The target is the putative HTH-type transcriptional regulator YdfH, from bacteria.

Target sequence: MLERAVAPPGSTRAAESAASRVERELRAQIIDLSIRPGERLSETEIGERFQVSRQPVREAFIALTRAGLLDVQPQRGTVVVKLSVQRMLDARFIREALEIAIVKRACERFDSHYLARARALIEAQARAAQAGDHSAFQRLDTLFHVTLAEGAGCRAAWAAIEEQKAHMDRICALTLHGAGTMGPLVAQHRAILNAVEAGDAATAVEAMSHHLSEILKAVAGVELRYADLFE

Starting nanobody, numbered sequentially along the chain: QWQLVESGGGLVQAGGSLRLSCTASGFTFSIYRMGWYRQTAGNEREWVAFIAPFGATDYADSVKGRFTISRDNAKNTVYLQMNSLKPEDTAVYYCAAQRLSPGSPIHWGQGTPVTVSS

Here is the predicted structure of the unmutated complex.
């Protein structure tokens, strides 16, 4: 649901400006492909959608352009940046390097209450996959990886991963499918966590690398099928 | 406010075909993932098919190759073409809409019954 200009009372973003809220919501829609790569955005139409004036929308557009998610093109105006396989590959490389380090450390020490939390997240993710609830699946996927980082004492590493995730997440949204795609990802999470619980670093590294390689299997096919969404 | 209205259900003999439609109003259809679920008495709703705003589709294993989901954004309509129907396909079929944003709720239609006789 697109949030209106009026923020609810007592929000965790109680001081959030209209511009910040528009930026946050547009960012989410750009990443999850609700707004099509290459689509032109109008300040007037966005203002109507969010029930705000043009000024906070303009500020949000500036921020999103600075973040590399929007592009100002002569004659076309403000356009959602198209998907980039190279940016996805770069993000995957950074993510793999950091998440391998996370699971290695997790094999040396992993707080037991984080282990229980990670198992609960995997089971919730399995239920979301069975229900075809892609939005819940994607939220739980992120929470699983965050929990690994926190339980290993590597919270700062996740902050770095999160900055790069947008490029990978956009292509993941394109490749994500129903139970046929989500089920193997759940099994891979179980393999990672089992290796972490056993303290088996070699197996944990291999399981994480395999898991993070899953997008590579699908990307060539989606790039061909949806060529107009890519640079 | 917004609505999802299904149509096209009915009685059909095994091996036959039906085409379900779901027309949406009151929201920006083009940015929603659309899907079909089905439910038999005493059971939870099960996912059947979905179609993303950008056109990607997926299907439950039980219907792969027999069912086809499609959408027409100009008409705010999603379709489910059901071929080679089996008695096991008998259920109430529900149209569903969901934003792709993590944690977004599923919005449901009222359902259209489909009965496949042997």
């Amino acid at each position: 649901m697109l949030e209106r200009a009026v923020a609810p009372p007592g929000s965790t973003r109680a001081a959030e400006s209209a511009a910040s809220r528009v930026e946050r919501e547009l960012r989410a829609q750009i990443i999850d492909l609700s707004i099509r790569p290459g689509e032109r955005l109008s300040e007037t139409e966005i203002g109507e959608r969010f029930q705000v004036s043009r000024q906070p929308v303009r500020e949000a557009f500036i921020a999103l352009t600075r973040a590399g998610l929007l592009d100002v093109q002569p004659q076309r105006g403000t356009v959602v940046v198209k998907l980039s396989v190279q940016r996805m590959l770069d993000a995957r490389f950074i993510r793999e390097a950091l998440e391998i380090a996370i699971v290695k450390r997790a094999c040396e020490r992993f707080d037991s209450h984080y282990l229980a939390r990670a198992r609960a997240l995997i089971e919730a993710q399995a239920r979301a996959a069975q229900a075809g609830d892609h939005s819940a699946f994607q939220r739980l996927d992120t929470l699983f990886h965050v929990t690994l980082a926190e339980g290993a004492g590597c919270r700062a590493a996740w902050a770095a991963i999160e900055e790069q995730k947008a490029h990978m997440d956009r292509i993941c949204a394109l490749t994500l499918h129903g139970a046929g795609t989500m089920g193997p990802l759940v099994a891979q999470h179980r393999a990672i966590l089992n290796a972490v619980e056993a303290g088996d670093a070699a197996t944990a590294v291999e399981a994480m690398s395999h898991h993070l390689s899953e997008i590579l299997k699908a990307v060539a096919g989606v790039e061909l099928r949806y060529a107009d969404l890519f640079e | 406010q917004w609505q999802l209205v299904e149509s096209g259900g009915g009685l059909v003999q095994a091996g036959g075909s039906l085409r379900l439609s779901c027309t949406a109003s009151g929201f920006t259809f083009s940015i929603y993932r659309m899907g079909w679920y089905r439910q038999t008495a005493g059971n939870e709703r099960e996912w059947v098919a979905f179609i993303a705003p950008f056109g990607a589709t997926d299907y439950a294993d039980s219907v792969k190759g027999r069912f086809t989901i499609s959408r027409d954004n100009a008409k705010n309509t999603v379709y489910l073409q059901m071929n080679s129907l089996k008695p096991e396909d008998t259920a109430v079929y529900y149209c569903a809409a969901q934003r792709l944003s993590p944690g977004s709720p599923i919005h449901w239609g009222q359902g259209t019954p489909v009965t496949v006789s042997s």

Nothing here is measured: the structures and outcomes all come from computational prediction.

With F54K and P102W in place, the binder is predicted to bind far worse than the starting design, our initial baseline. Its F54, in CDR2, rests against target L33 and L174, while P102, in CDR3, meets target R139. The mutant has no reliable pose. A charge among leucines and a bulky ring replacing a loop-stiffening proline could each be costly.

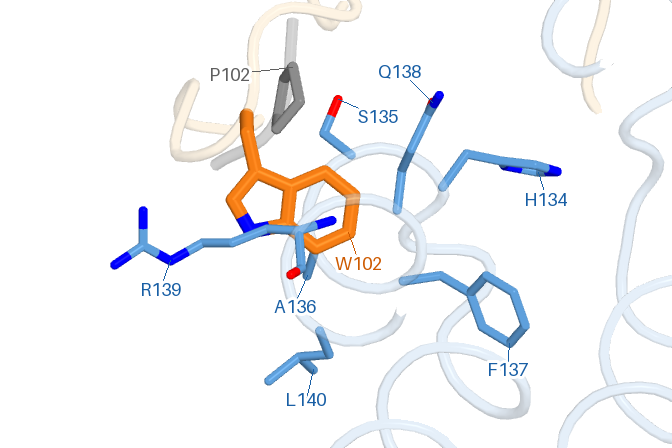
P102W near target S135, Q138 and R139, with the mutant laid onto the baseline's pose (old side chain gray, new one orange, target residues blue). The close-ups each come from a single predicted structure, whose polar contacts are dashed; the description keeps to bonds found in a majority of the models.

With F54H and P102L, the modelled complex seems much more loosely bound. Again the binder cannot be placed with confidence. Histidine keeps a ring but may be too polar for target L33 and L174, and leucine gives up proline's backbone constraint beside target R139.

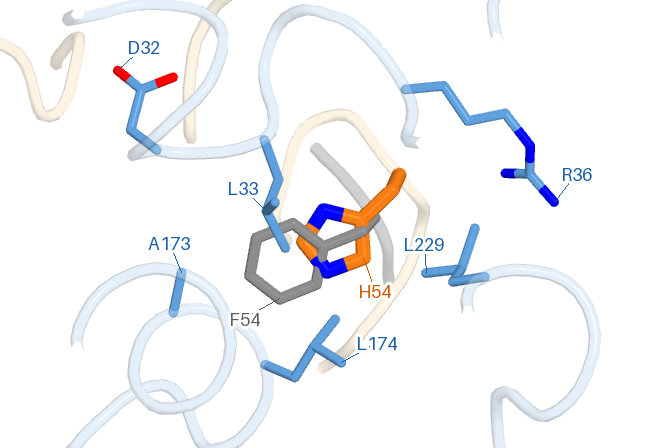
F54H with target L33, R36, L174 and L229.

If the binder takes on I31S and S101T, its predicted engagement with the target is greatly enhanced. In CDR1, S31 still touches target S34, though without the backbone hydrogen bond that I31 makes. In CDR3, T101 keeps serine's bonding pattern: backbone to target D32 and S135, side chain to D32. Threonine's branching may steady the loop, and serine may suit a polar neighbour better than isoleucine, but the contacts don't explain so large a gain. Both edits go into the baseline.

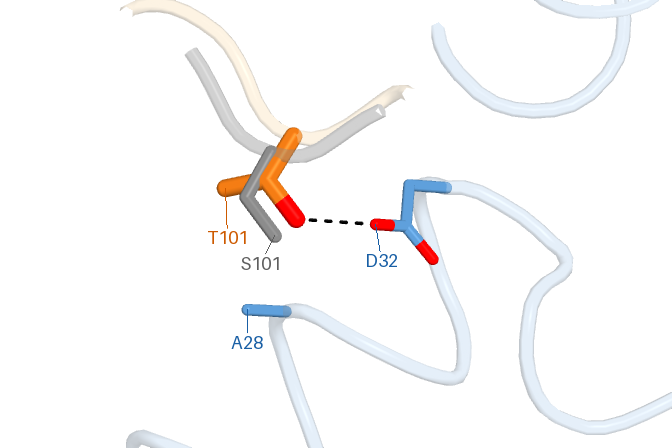
S101T beside target A28 and D32.

In silico, the L100S/G103D mutant's affinity declines sharply relative to the baseline. In CDR3, S100 touches target D32 as leucine does, and D103 still bonds through its backbone to target S135 while adding a salt bridge to R139. CDR2 gains contacts too, but binder R99 loses its backbone bond to target S135, and binder P102 leaves target Q138. Losing leucine's bulk or glycine's flexibility may cost the loop more than the salt bridge repays.

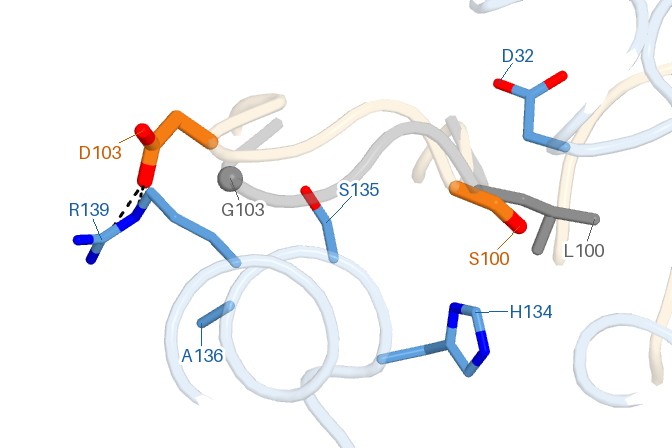
G103D and L100S with target D32, S135 and R139.

With Q98Y and T101Y in place, the binder is expected to bind far worse. The baseline's Q98 hydrogen-bonds to target D133, and its T101 to target D32 and S135. The tyrosines lose those bonds, with Y98 lying against target H134 and Y101 against target A28. The pose shifts, and binder framework residue Y37 loses its bond to the backbone of target A131. These CDR3 sites seem poorly suited to a pair of large rings.

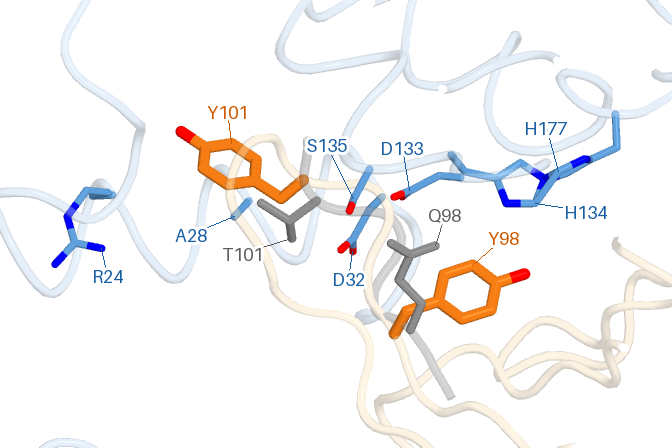
T101Y and Q98Y with target A28, D32, D133 and H134.

With R33K and D58A, the complex seems much more loosely bound in the prediction. In CDR1, K33 hydrogen-bonds to target H134, which the baseline's arginine lies against. In CDR2, D58 contacts target G178 and bonds to the backbone of A179, whereas alanine only grazes target H177. Losing that polar anchor is a plausible cause, although the lysine could contribute too.

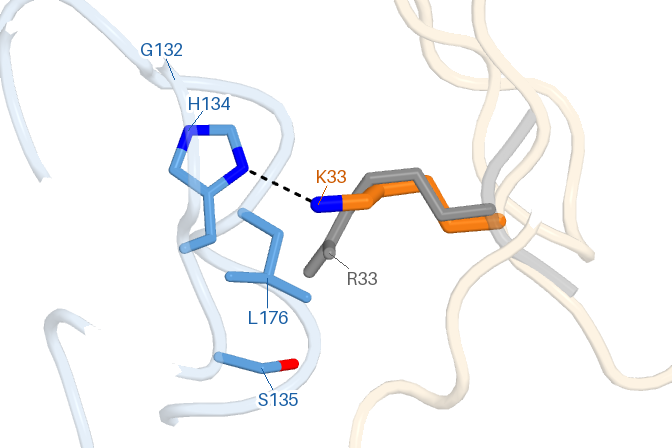
R33K with target G132, H134, S135 and L176.

If the binder takes on S31Y and F50Q, its engagement is predicted to be severely impaired. In the baseline, S31 touches target S34, and F50 in CDR2 sits against target G132 and H134. The mutant gives no trustworthy pose, so I can only suggest that tyrosine is too large at 31, or that flexible, polar glutamine replaces the ring at 50 poorly.

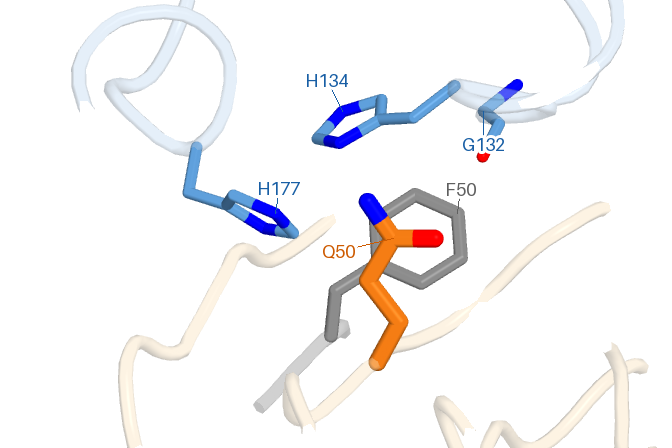
F50Q with target G132, H134 and H177.

The S31T/A56L mutant's computed affinity declines relative to the baseline. T31 keeps serine's contact with target S34. In CDR2, A56 sits against target Y226, while the longer leucine reaches target H177 and R225 instead. Binder R33 gains a bond to the backbone of target G132, but binder F50 loses target H134. The extra bulk may change how CDR2 settles.

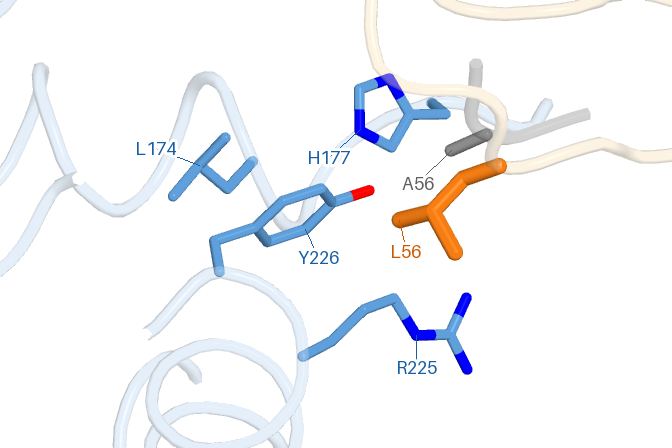
A56L with target H177, R225 and Y226.

With S31H and F50T in place, the binder is predicted to bind about the same, and the baseline stays as it is. H31 keeps the contact with target S34 and adds a hydrogen bond to its backbone. T50 retains target H134 and trades G132 for L176, while binder R33 gains a bond to target S135. So an aromatic ring at 50 looks dispensable, at least alongside H31.

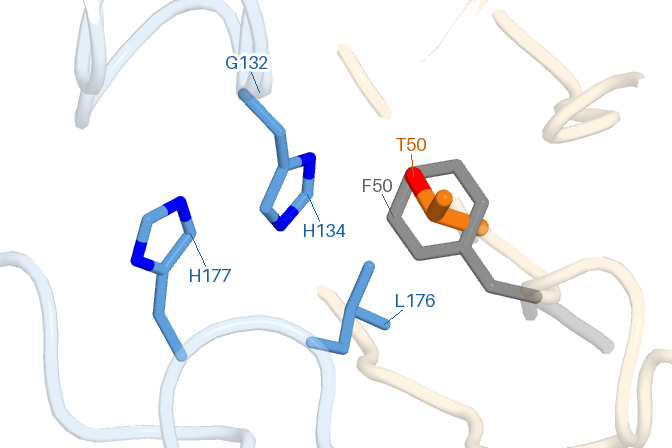
F50T with target G132, H134, L176 and H177.

With R33S and Q98R, the modelled complex seems far more loosely bound, and its pose is uncertain. Serine is probably too short to reproduce R33's packing against target H134. Arginine at 98 might look like a natural partner for target D133, but glutamine already bonds there while touching S135, and a longer side chain may not fit.

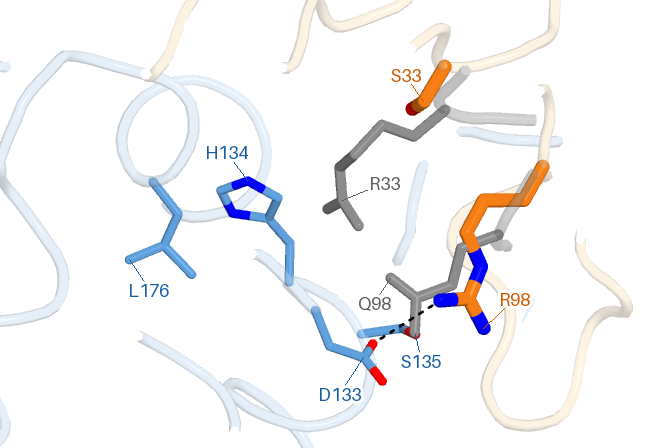
Q98R and R33S with target D133, H134, S135 and L176.

If the binder takes on S31L and L100K, its engagement is expected to suffer badly. No dependable pose emerges. Leucine puts a hydrophobic group back beside target S34, where serine sits in the baseline. Lysine could in principle pair with target D32, which L100 leans on, but a nearby opposite charge is no guarantee of a salt bridge.

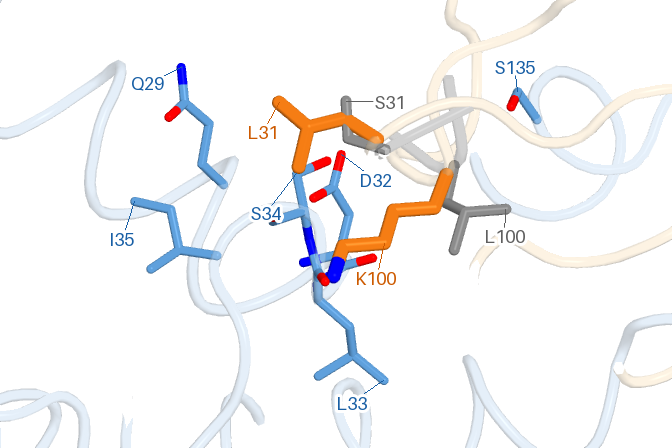
L100K and S31L, laid onto the baseline's pose, with target Q29, D32, S34 and S135.

In silico, the F54W/S104D mutant's affinity falls far below the baseline's. F54 fits among target L33, L174, Y226 and L229, where tryptophan may be too big. S104, in CDR3, only brushes target D133 and S135, and an aspartate there could be repelled by D133. Both ideas are tentative, since the mutant's placement is unreliable.

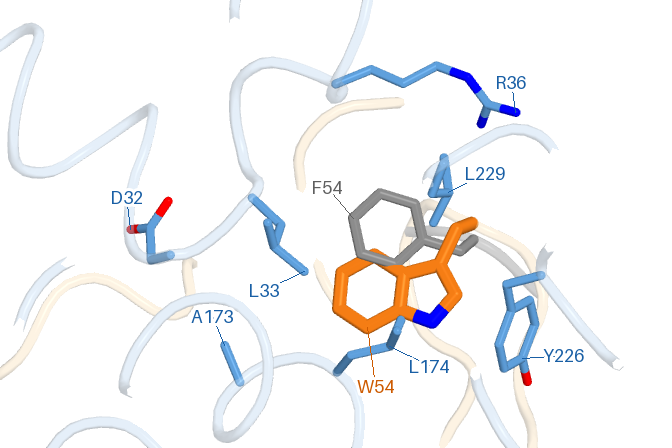
F54W with target L33, L174, Y226 and L229.

With S31Q and F54Y in place, the binder is predicted to bind far worse. Q31 keeps the contact with target S34 and bonds to its backbone. Y54 retains phenylalanine's partners, adds target R36, and hydrogen-bonds to target L33 and Y226. These richer contacts don't explain the loss, though burying polar groups may cost more than the new bonds return.

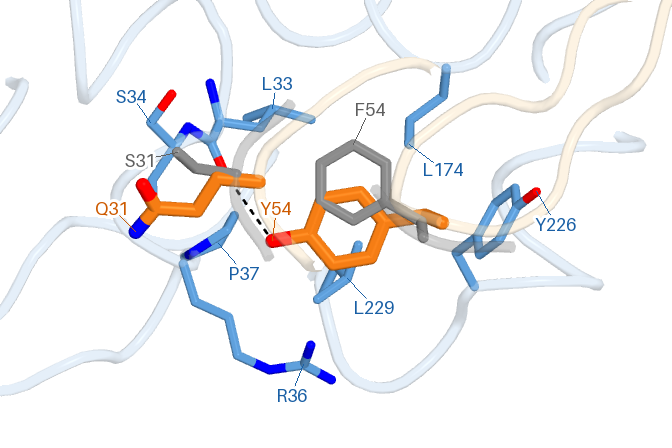
F54Y and S31Q with target L33, S34, R36 and Y226.

With D58I and R99S, the computed complex seems much more loosely bound, with no convincing pose. Isoleucine cannot make D58's side-chain bond to the backbone of target A179, and serine cannot replace the salt bridge from R99, in CDR3, to target D32. Removing polar anchors from both loops is a likely reason.

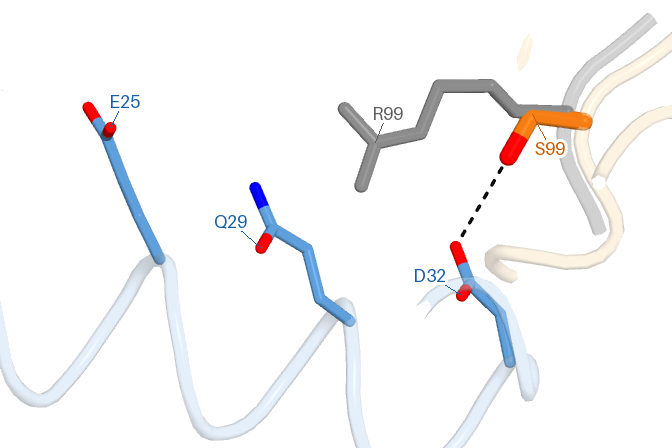
R99S with target E25, Q29 and D32.

If the binder takes on Q98E and G103D, its predicted engagement is heavily impaired. The pose is too uncertain to read new contacts from. Glutamate loses the amide that lets Q98 donate a hydrogen bond to target D133, and sets like charges side by side. Aspartate at 103 may also strain the turn where glycine bonds to the backbone of target S135.

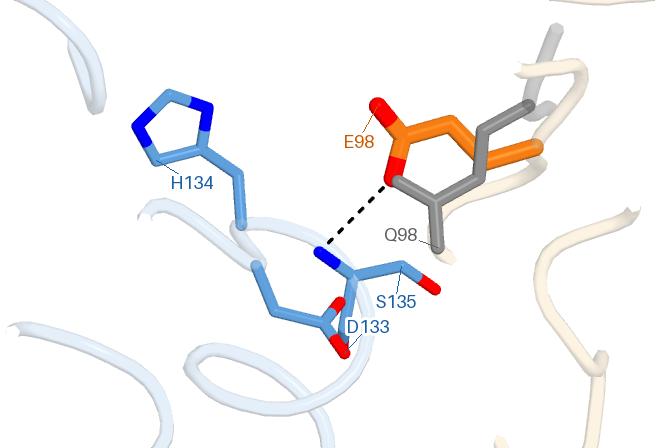
Q98E with target D133, H134 and S135.

In silico, the F54V/S104K mutant's affinity improves over the baseline. V54 keeps target L33 and L229, gives up L174 and Y226, and picks up R36. Where S104 makes only glancing contact, K104 bonds through its backbone to target S135. Binder G103 adds a bond to that same serine, and binder P53 and L100 reach target S34 and H134, respectively, while binder S31 and F50 lose their earlier contacts. A smaller hydrophobic residue may let the loops reseat, and lysine may suit the nearby target D133, although no salt bridge appears. Neither edit can be credited alone, and both are carried forward.

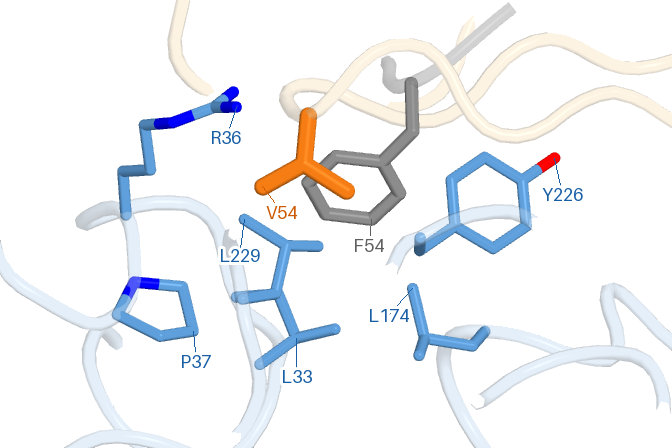
F54V with target L33, R36, L174, Y226 and L229.

The best design overall carries I31S, F54V, S101T and S104K. It has a confidently modelled interface and is predicted to bind far better than the start.

Final sequence: QWQLVESGGGLVQAGGSLRLSCTASGFTFSSYRMGWYRQTAGNEREWVAFIAPVGATDYADSVKGRFTISRDNAKNTVYLQMNSLKPEDTAVYYCAAQRLTPGKPIHWGQGTPVTVSS

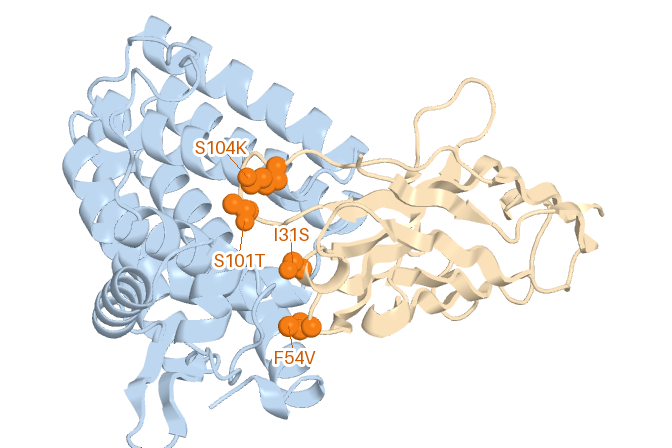
The whole final complex, with the target pale blue, the binder pale orange and the side chains that differ from the start as orange spheres.

What the predictions favor against YdfH is a CDR3 that closely matches the polar groups of target D32, D133 and S135. On the binder, that means an amide at 98 for D133, arginine at 99 and a small hydroxyl side chain at 101 for D32, and backbone bonds to S135 from 101, 103 and 104. Binder L100, P102 and G103 are worth keeping, probably for packing and loop shape, and lysine is the favored choice at 104.

Outside CDR3, the predictions favor a nonpolar residue of modest size at binder position 54, facing target L33 and L229, and a small one at 56, beside target Y226. Binder R33 and Y37 hold the target backbone at A131 and G132, while binder R33, F50, A52, A56 and D58 gather around target L176. Serine works at binder position 31, and histidine there is tolerated together with threonine at 50.

The binder edits to avoid are large rings at 98, 101 and 102, acids at 98, 103 and 104, polar or oversized residues at 54, and replacements for R33, D58 or R99. Every mutant here carries a pair of edits, so these preferences for single positions are inferences. Be wary of simply adding contacts, too: an extra hydrogen bond or salt bridge can come with much weaker predicted binding.